Biochemist: What surface does this minibinder cover on its target, the VPS37 C-terminal domain-containing protein from Auriculariopsis ampla?

The target sequence is: MCPACAERDCDLARAYPMQASLVQELLQLEEQLRLTQEQYELEKSVLANLREATSSWETAKAQGKTISEWNEEWFNAGGA

The 70-residue starting binder is: LKENVRMLRDFVNFLFNNGIISEKTGKKYMREIDELEAAGTEEAGEKLMDLMKEIADYAEEQVEKEIAHL

The predicted pose of the binder on its target:
């Protein structure tokens, strides 16, 4: 097994140096895609947390609670 | 009211850092948040929640636009 081509995915790279460069670029692109997906998921998670807070307030308001009462319950509950 | 302000400021900073809102828009929201915090009334707290919903709606629209652009 060639030390320069330790991975099965690099079989073509072993024979053709240009294809090794393409494999490396594909791996870099895949990592960039993964990072972009993680960023998007973080953005959605943060947005969902904020929407949960606003929805909780609308429910509490309908129950006749003050913003001060809701605020204590929301942040002291520890669920967020 | 204080913890709501912190949560919303963090959210606005997050949106700015991720390029979802402009610096001008972010500064506008921060100023509005500061004014509501200073007022400290029950009405200010309700307006803060309205502002929070407005910012969330705007951010969701911008995120969907970025996804569609990809």

Structural biologist: It covers a mostly helical surface, running from target Y40 and E43, past the hydrophobic L47 and L50, to W57, W70 and F75. Binder helices 1 and 3 supply nearly all the contacts. All structures and outcomes here are computed, not measured. Each trial edits the binder and is compared with the parent, the best design so far.

Biochemist: Does E3R give the target a stronger partner than the starting design?

Structural biologist: No, an equivalent one is predicted, so the parent stays. In helix 1, arginine keeps the glutamate's contact with target F75 and adds a salt bridge to target E72, to no evident benefit.

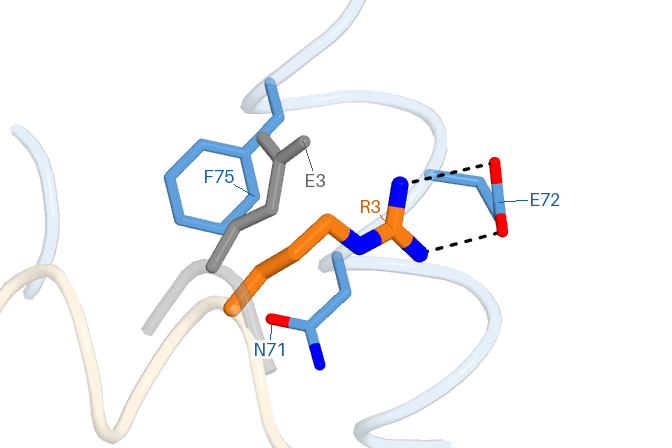
E3R is shown with target N71, E72 and F75, with the old side chain gray, the new one orange and target residues blue. Dashes in these pictures mark polar contacts in a single prediction; the text follows the consensus of the predictions, so the two can differ.

Biochemist: Briefly, what do E46W and D57E together do to binding?

Structural biologist: They impair predicted binding and are dropped. In the parent's helix 3, E46 rests against target W57, and D57 forms a salt bridge with target R51. The edited binder cannot be placed reliably, so contacts cannot show which edit is responsible.

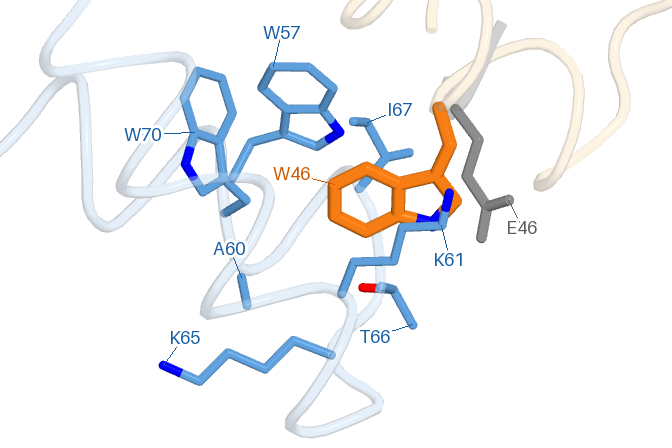
E46W is shown with target W57, K61, I67 and W70.

Biochemist: Suppose M49N and E60D are present. Does this become a poorer binder?

Structural biologist: Yes, a poorer one is expected, and neither is kept. In helix 3, M49 nestles among target T54, W57, I67 and W70, while E60 touches target L47 and pairs with target R51. The variant's placement is uncertain. Polar asparagine may suit that largely hydrophobic patch badly, or the shorter aspartate may lack reach.

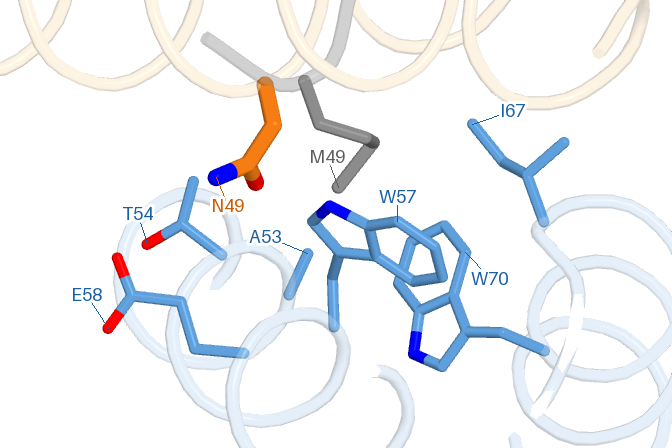
M49N is shown with target T54, W57, I67 and W70.

Biochemist: How does I67S change the interaction with the target?

Structural biologist: The prediction is essentially unchanged, and the parent stays. The binder's I67, late in helix 3, leans on target Y40, whereas serine finds no lasting contact. Elsewhere, binder A56 picks up target L50. The isoleucine seems to contribute little.

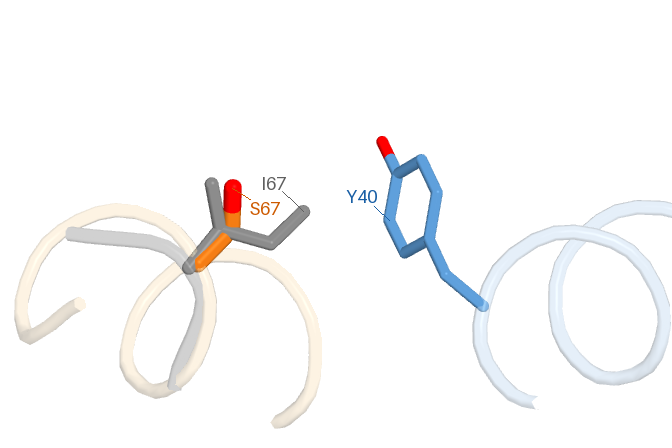
Binder edit I67S is shown with target Y40.

Biochemist: Does E3D make a stronger partner than the parent?

Structural biologist: No, it is predicted to be equivalent and is not kept. Aspartate retains the negative charge and, although shorter, still touches target F75.

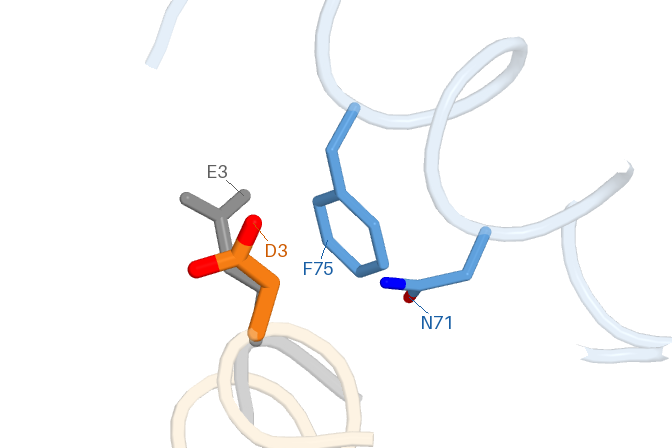
E3D is shown with target N71 and F75.

Biochemist: And the effect of E3V on binding?

Structural biologist: None to speak of is predicted, so E3 remains. Valine also meets target F75, but its neighbours rearrange. Binder N4 and M7 leave that ring, M7 meets target N49, and the backbone of binder L1 replaces N4 in hydrogen bonding to target N71.

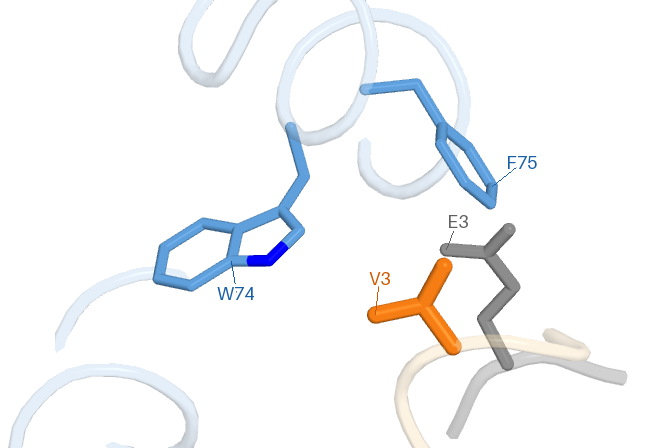
E3V is shown with target W74 and F75.

Biochemist: Suppose the binder carries I67Y. Does it bind more poorly?

Structural biologist: No, it is predicted to bind better and becomes the parent. Isoleucine touches only target Y40, while tyrosine spans target T36, Y40 and E43. Binder E60 also gains a salt bridge to target K44. The broad ring with its polar tip probably covers this partly polar surface better than isoleucine or serine can.

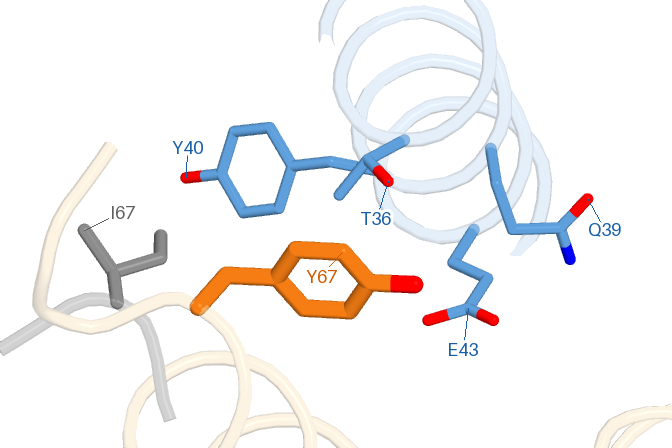
Binder edit I67Y is shown with target T36, Q39, Y40 and E43.

Biochemist: How does K53S alter the interaction?

Structural biologist: It likely doesn't, by the prediction, and K53 stays. The helix 3 lysine forms a salt bridge with target E58, while serine only grazes target R51 and T54. That bridge appears dispensable.

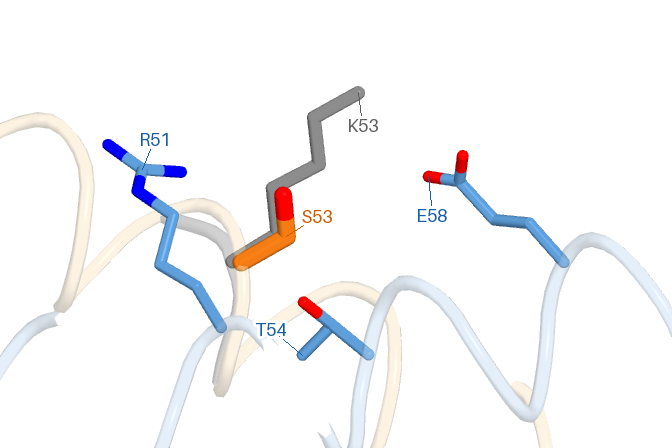
K53S is shown with target R51, T54 and E58.

Biochemist: Does the target get a stronger partner with N4M?

Structural biologist: No, the modelled partner is equivalent, so the edit is set aside. In helix 1, asparagine hydrogen bonds to target N71 and touches target F75. Methionine gives up that bond and lies against target I67, W70, N71 and F75, perhaps an even trade.

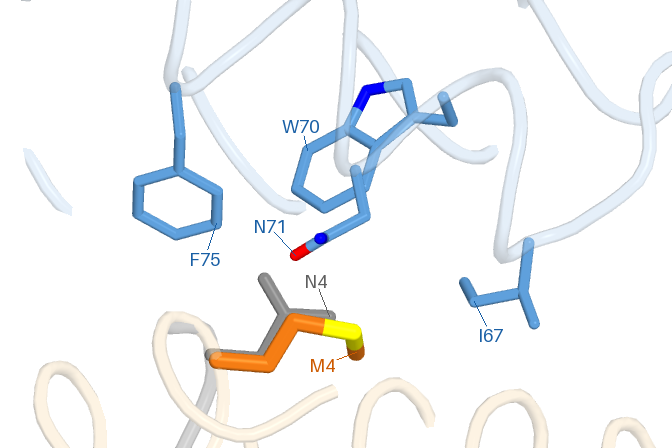
N4M is shown with target I67, W70, N71 and F75.

Biochemist: In short, what does I20L do to binding?

Structural biologist: It has no clear predicted effect, and the parent stands. Either isomer touches target E43 from this binder loop. Binder Y67 gains a hydrogen bond to target E43, while binder E60 loses its bridge to target K44.

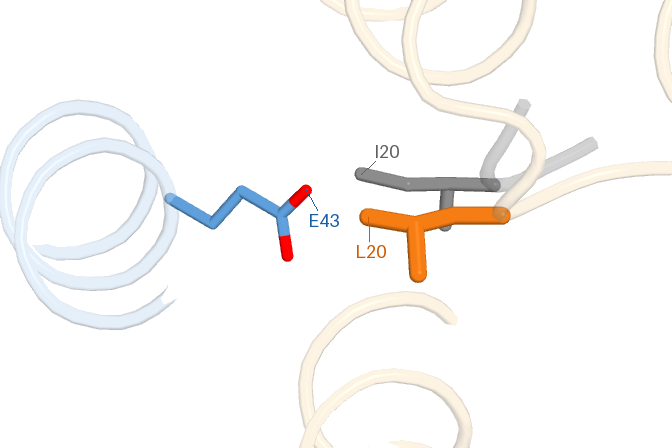
I20L is shown with target E43.

Biochemist: With M7F and F14V present, is the binder poorer?

Structural biologist: Yes, predicted binding is poorer, and both helix 1 edits are dropped. M7 touches target L50, A53 and F75, whereas F7 meets target N49 and L50. F14 covers target L42, E43 and V46, of which V14 keeps only L42. Binder N18 gains contacts with target Q39 and E43, but the bridge from binder E60 to target K44 goes. Lost hydrophobic coverage at either edited position could explain the result.

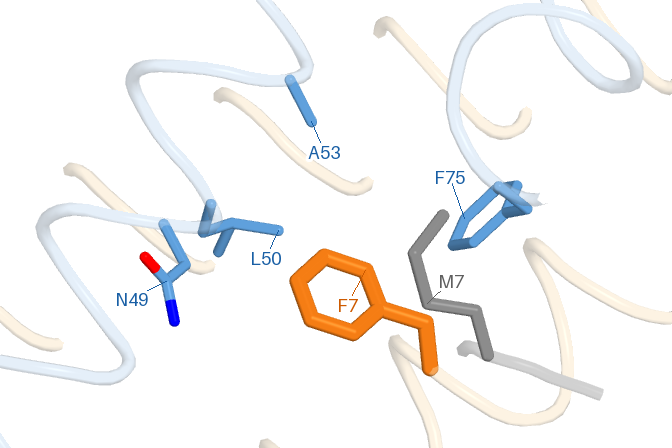
M7F is shown with target N49, L50, A53 and F75.

Biochemist: How do G45L and A56R change the interaction?

Structural biologist: They are predicted to weaken it, so neither is carried forward. In helix 3, G45 hardly reaches target I67, while leucine contacts target I67 and N71. A56 touches target R51; arginine adds target L50 and a hydrogen bond to target T54, but puts its positive charge beside that of R51. Binder M7 also loses target L50, A53 and F75. Repulsion or crowding may outweigh the gains, though the edits cannot be separated.

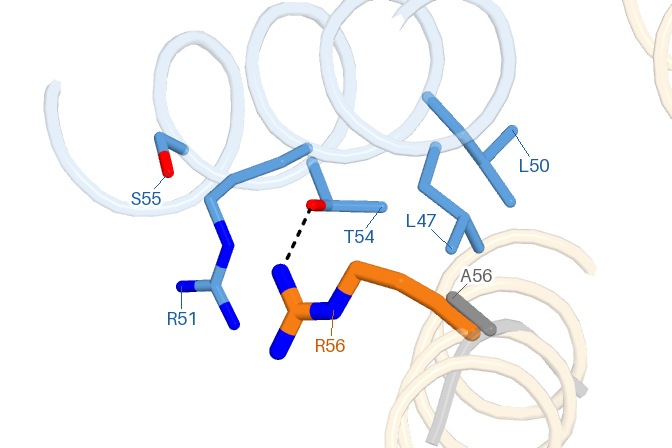
A56R is shown with target L50, R51 and T54.

Biochemist: Does E66K give the target a stronger partner than the parent?

Structural biologist: Yes, a stronger one is predicted, and E66K joins I67Y in the parent. The helix 3 glutamate sits close to target E43, another negative charge, and lysine forms a salt bridge there instead. Turning repulsion into attraction is the likely reason. Binder Y67 also gains contact with target Q39 and a hydrogen bond to target E43.

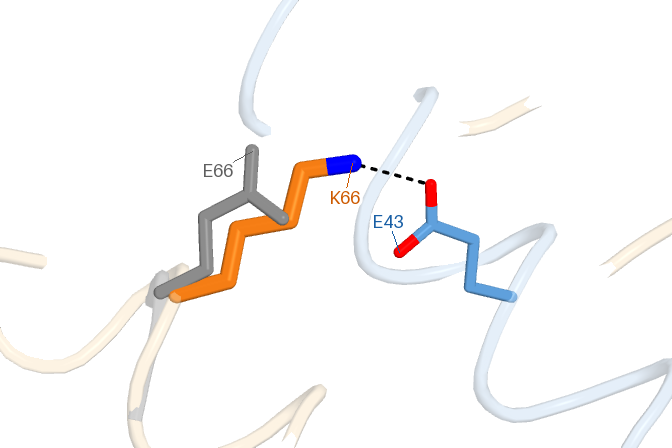
E66K is shown with target E43.

Biochemist: Briefly, how do V63T and Y67A affect binding?

Structural biologist: They impair predicted binding greatly and are discarded. In helix 3, threonine touches target Y40 as valine does. Alanine also keeps that contact, but loses the tyrosine's hold on target T36, Q39 and E43. Binder E64 loses its hydrogen bond to target Y40, and binder E60 its bridge to target K44. Removing the ring plausibly matters, but a more polar residue 63 may contribute too.

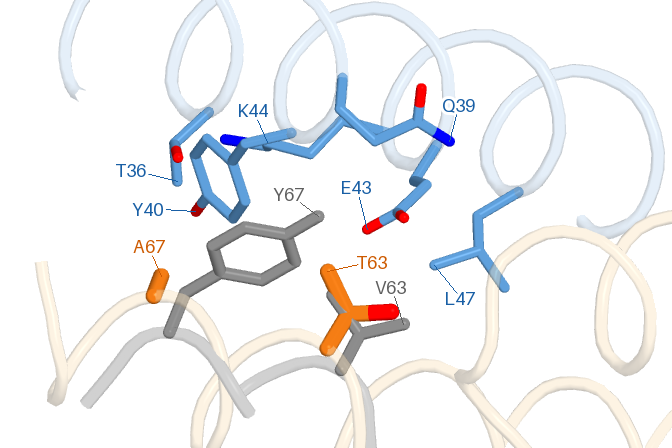
Y67A and V63T are shown with target T36, Q39, Y40, E43, K44 and L47.

Biochemist: Suppose E3R and A56V are present. Is this a poorer binder?

Structural biologist: No, a better one is predicted, and both enter the parent. R3 keeps target F75 and again pairs with target E72. A56 touches target R51 and makes a backbone hydrogen bond with it, whereas valine lies against both target L50 and R51. Binder A59 and V63 also gain target L47. Since E3R alone is neutral in the starting design, valine's compact hydrophobic bulk is the likelier cause, though it is not tested alone.

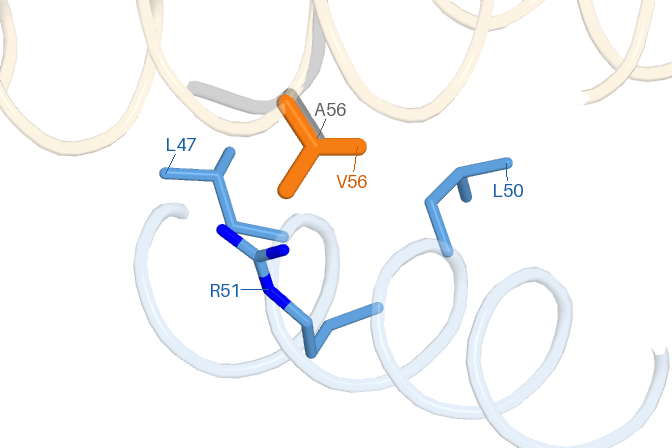
A56V is shown with target L47, L50 and R51.

Biochemist: How does V63L change the interaction?

Structural biologist: No real change is expected, so V63 stays. Valine touches target Y40 and L47, and leucine adds target E43 and K44. However, binder E64 loses a salt bridge to target K44, which may cancel any gain.

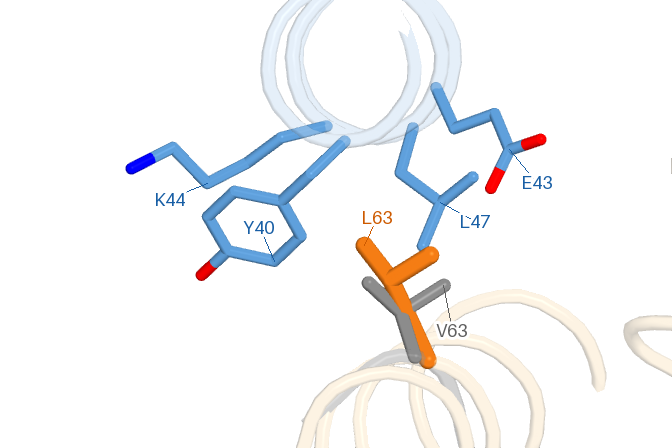
V63L is shown with target Y40, E43, K44 and L47.

Biochemist: Does R3F make a stronger partner for the target?

Structural biologist: No, it is computed to be equivalent, and R3 remains. Phenylalanine keeps the contact with target F75 but gives up the bridge to target E72, again suggesting that this bridge matters little.

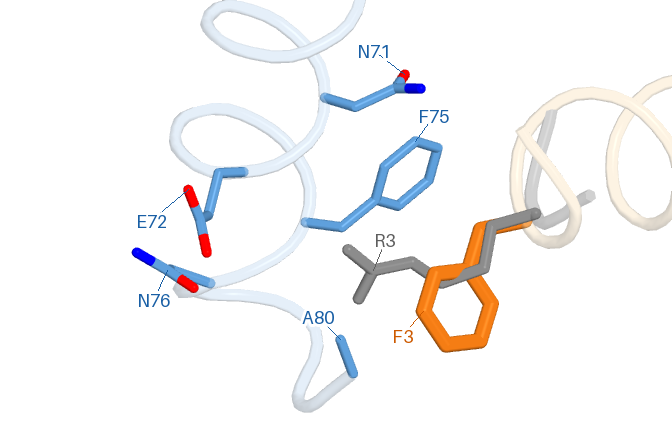
R3F is shown with target N71, E72 and F75.

Biochemist: And the effect of E46R with V63F on binding?

Structural biologist: The pair is predicted to impair it and is not kept. R46 retains the glutamate's contact with target W57 and adds target I67. F63 adds target E43 and K44 to valine's contacts. Meanwhile, binder K53 loses its bridge to target E58 and sits near the like charge of target R51, binder N4 leaves target F75, and binder E42 loses its hydrogen bond to target S68. The added charge or bulk may unsettle the wider interface, but neither edit is isolated.

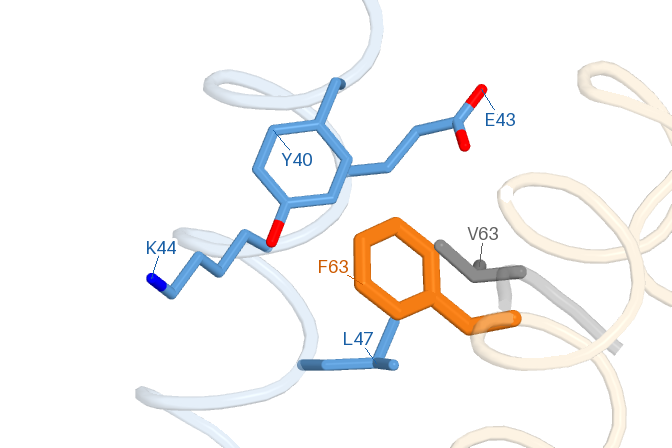
V63F is shown with target Y40, E43, K44 and L47.

Biochemist: Which design ranks best overall?

Structural biologist: The one carrying E3R, A56V, E66K and I67Y, which is predicted to bind far better than the start, with a confidently modelled interface.

Its sequence is: LKRNVRMLRDFVNFLFNNGIISEKTGKKYMREIDELEAAGTEEAGEKLMDLMKEIVDYAEEQVEKKYAHL

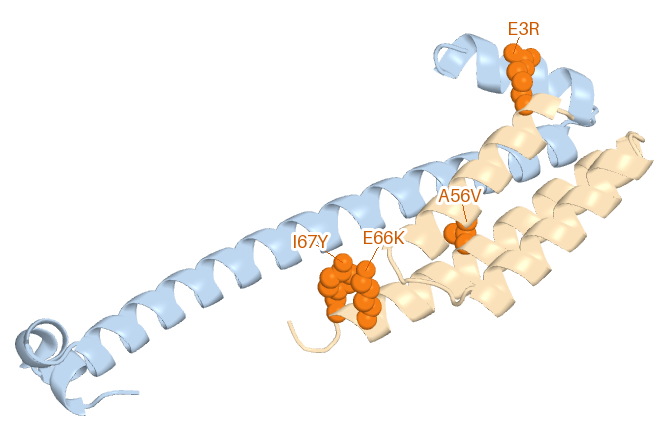
The whole final complex is shown with the target pale blue, the binder pale orange and side chains that differ from the start as orange spheres.

Biochemist: So what does this target want from a binder?

Structural biologist: The predictions most clearly favor tyrosine at binder position 67, spread over target T36, Q39, Y40 and E43, and lysine at 66, facing target E43. They also seem to favor a compact hydrophobic residue such as valine at 56, against target L50 and R51, and accept valine or leucine at 63.

The favored design keeps the hydrophobic binder residues M7, F11, F14, M49 and M52 along target V46, L47, L50, W57, W70 and F75, and the binder's acidic D57 and E60 beside target R51. Support for these is less direct, coming from paired edits or from contacts alone. Binder position 3 accepts varied chemistry, and positions 4, 20 and 53 tolerate the replacements tried.

The predictions argue against a negative charge at binder position 66. With the caution that paired edits require, they also disfavor arginine at 56, a short polar residue at 49, tryptophan or arginine at 46, phenylalanine at 63, and shrinking the aromatic residues at 14 and 67. Extra contacts alone are no guarantee of better predicted binding: the favored side chains match the local charge and cover the surface without displacing their neighbours.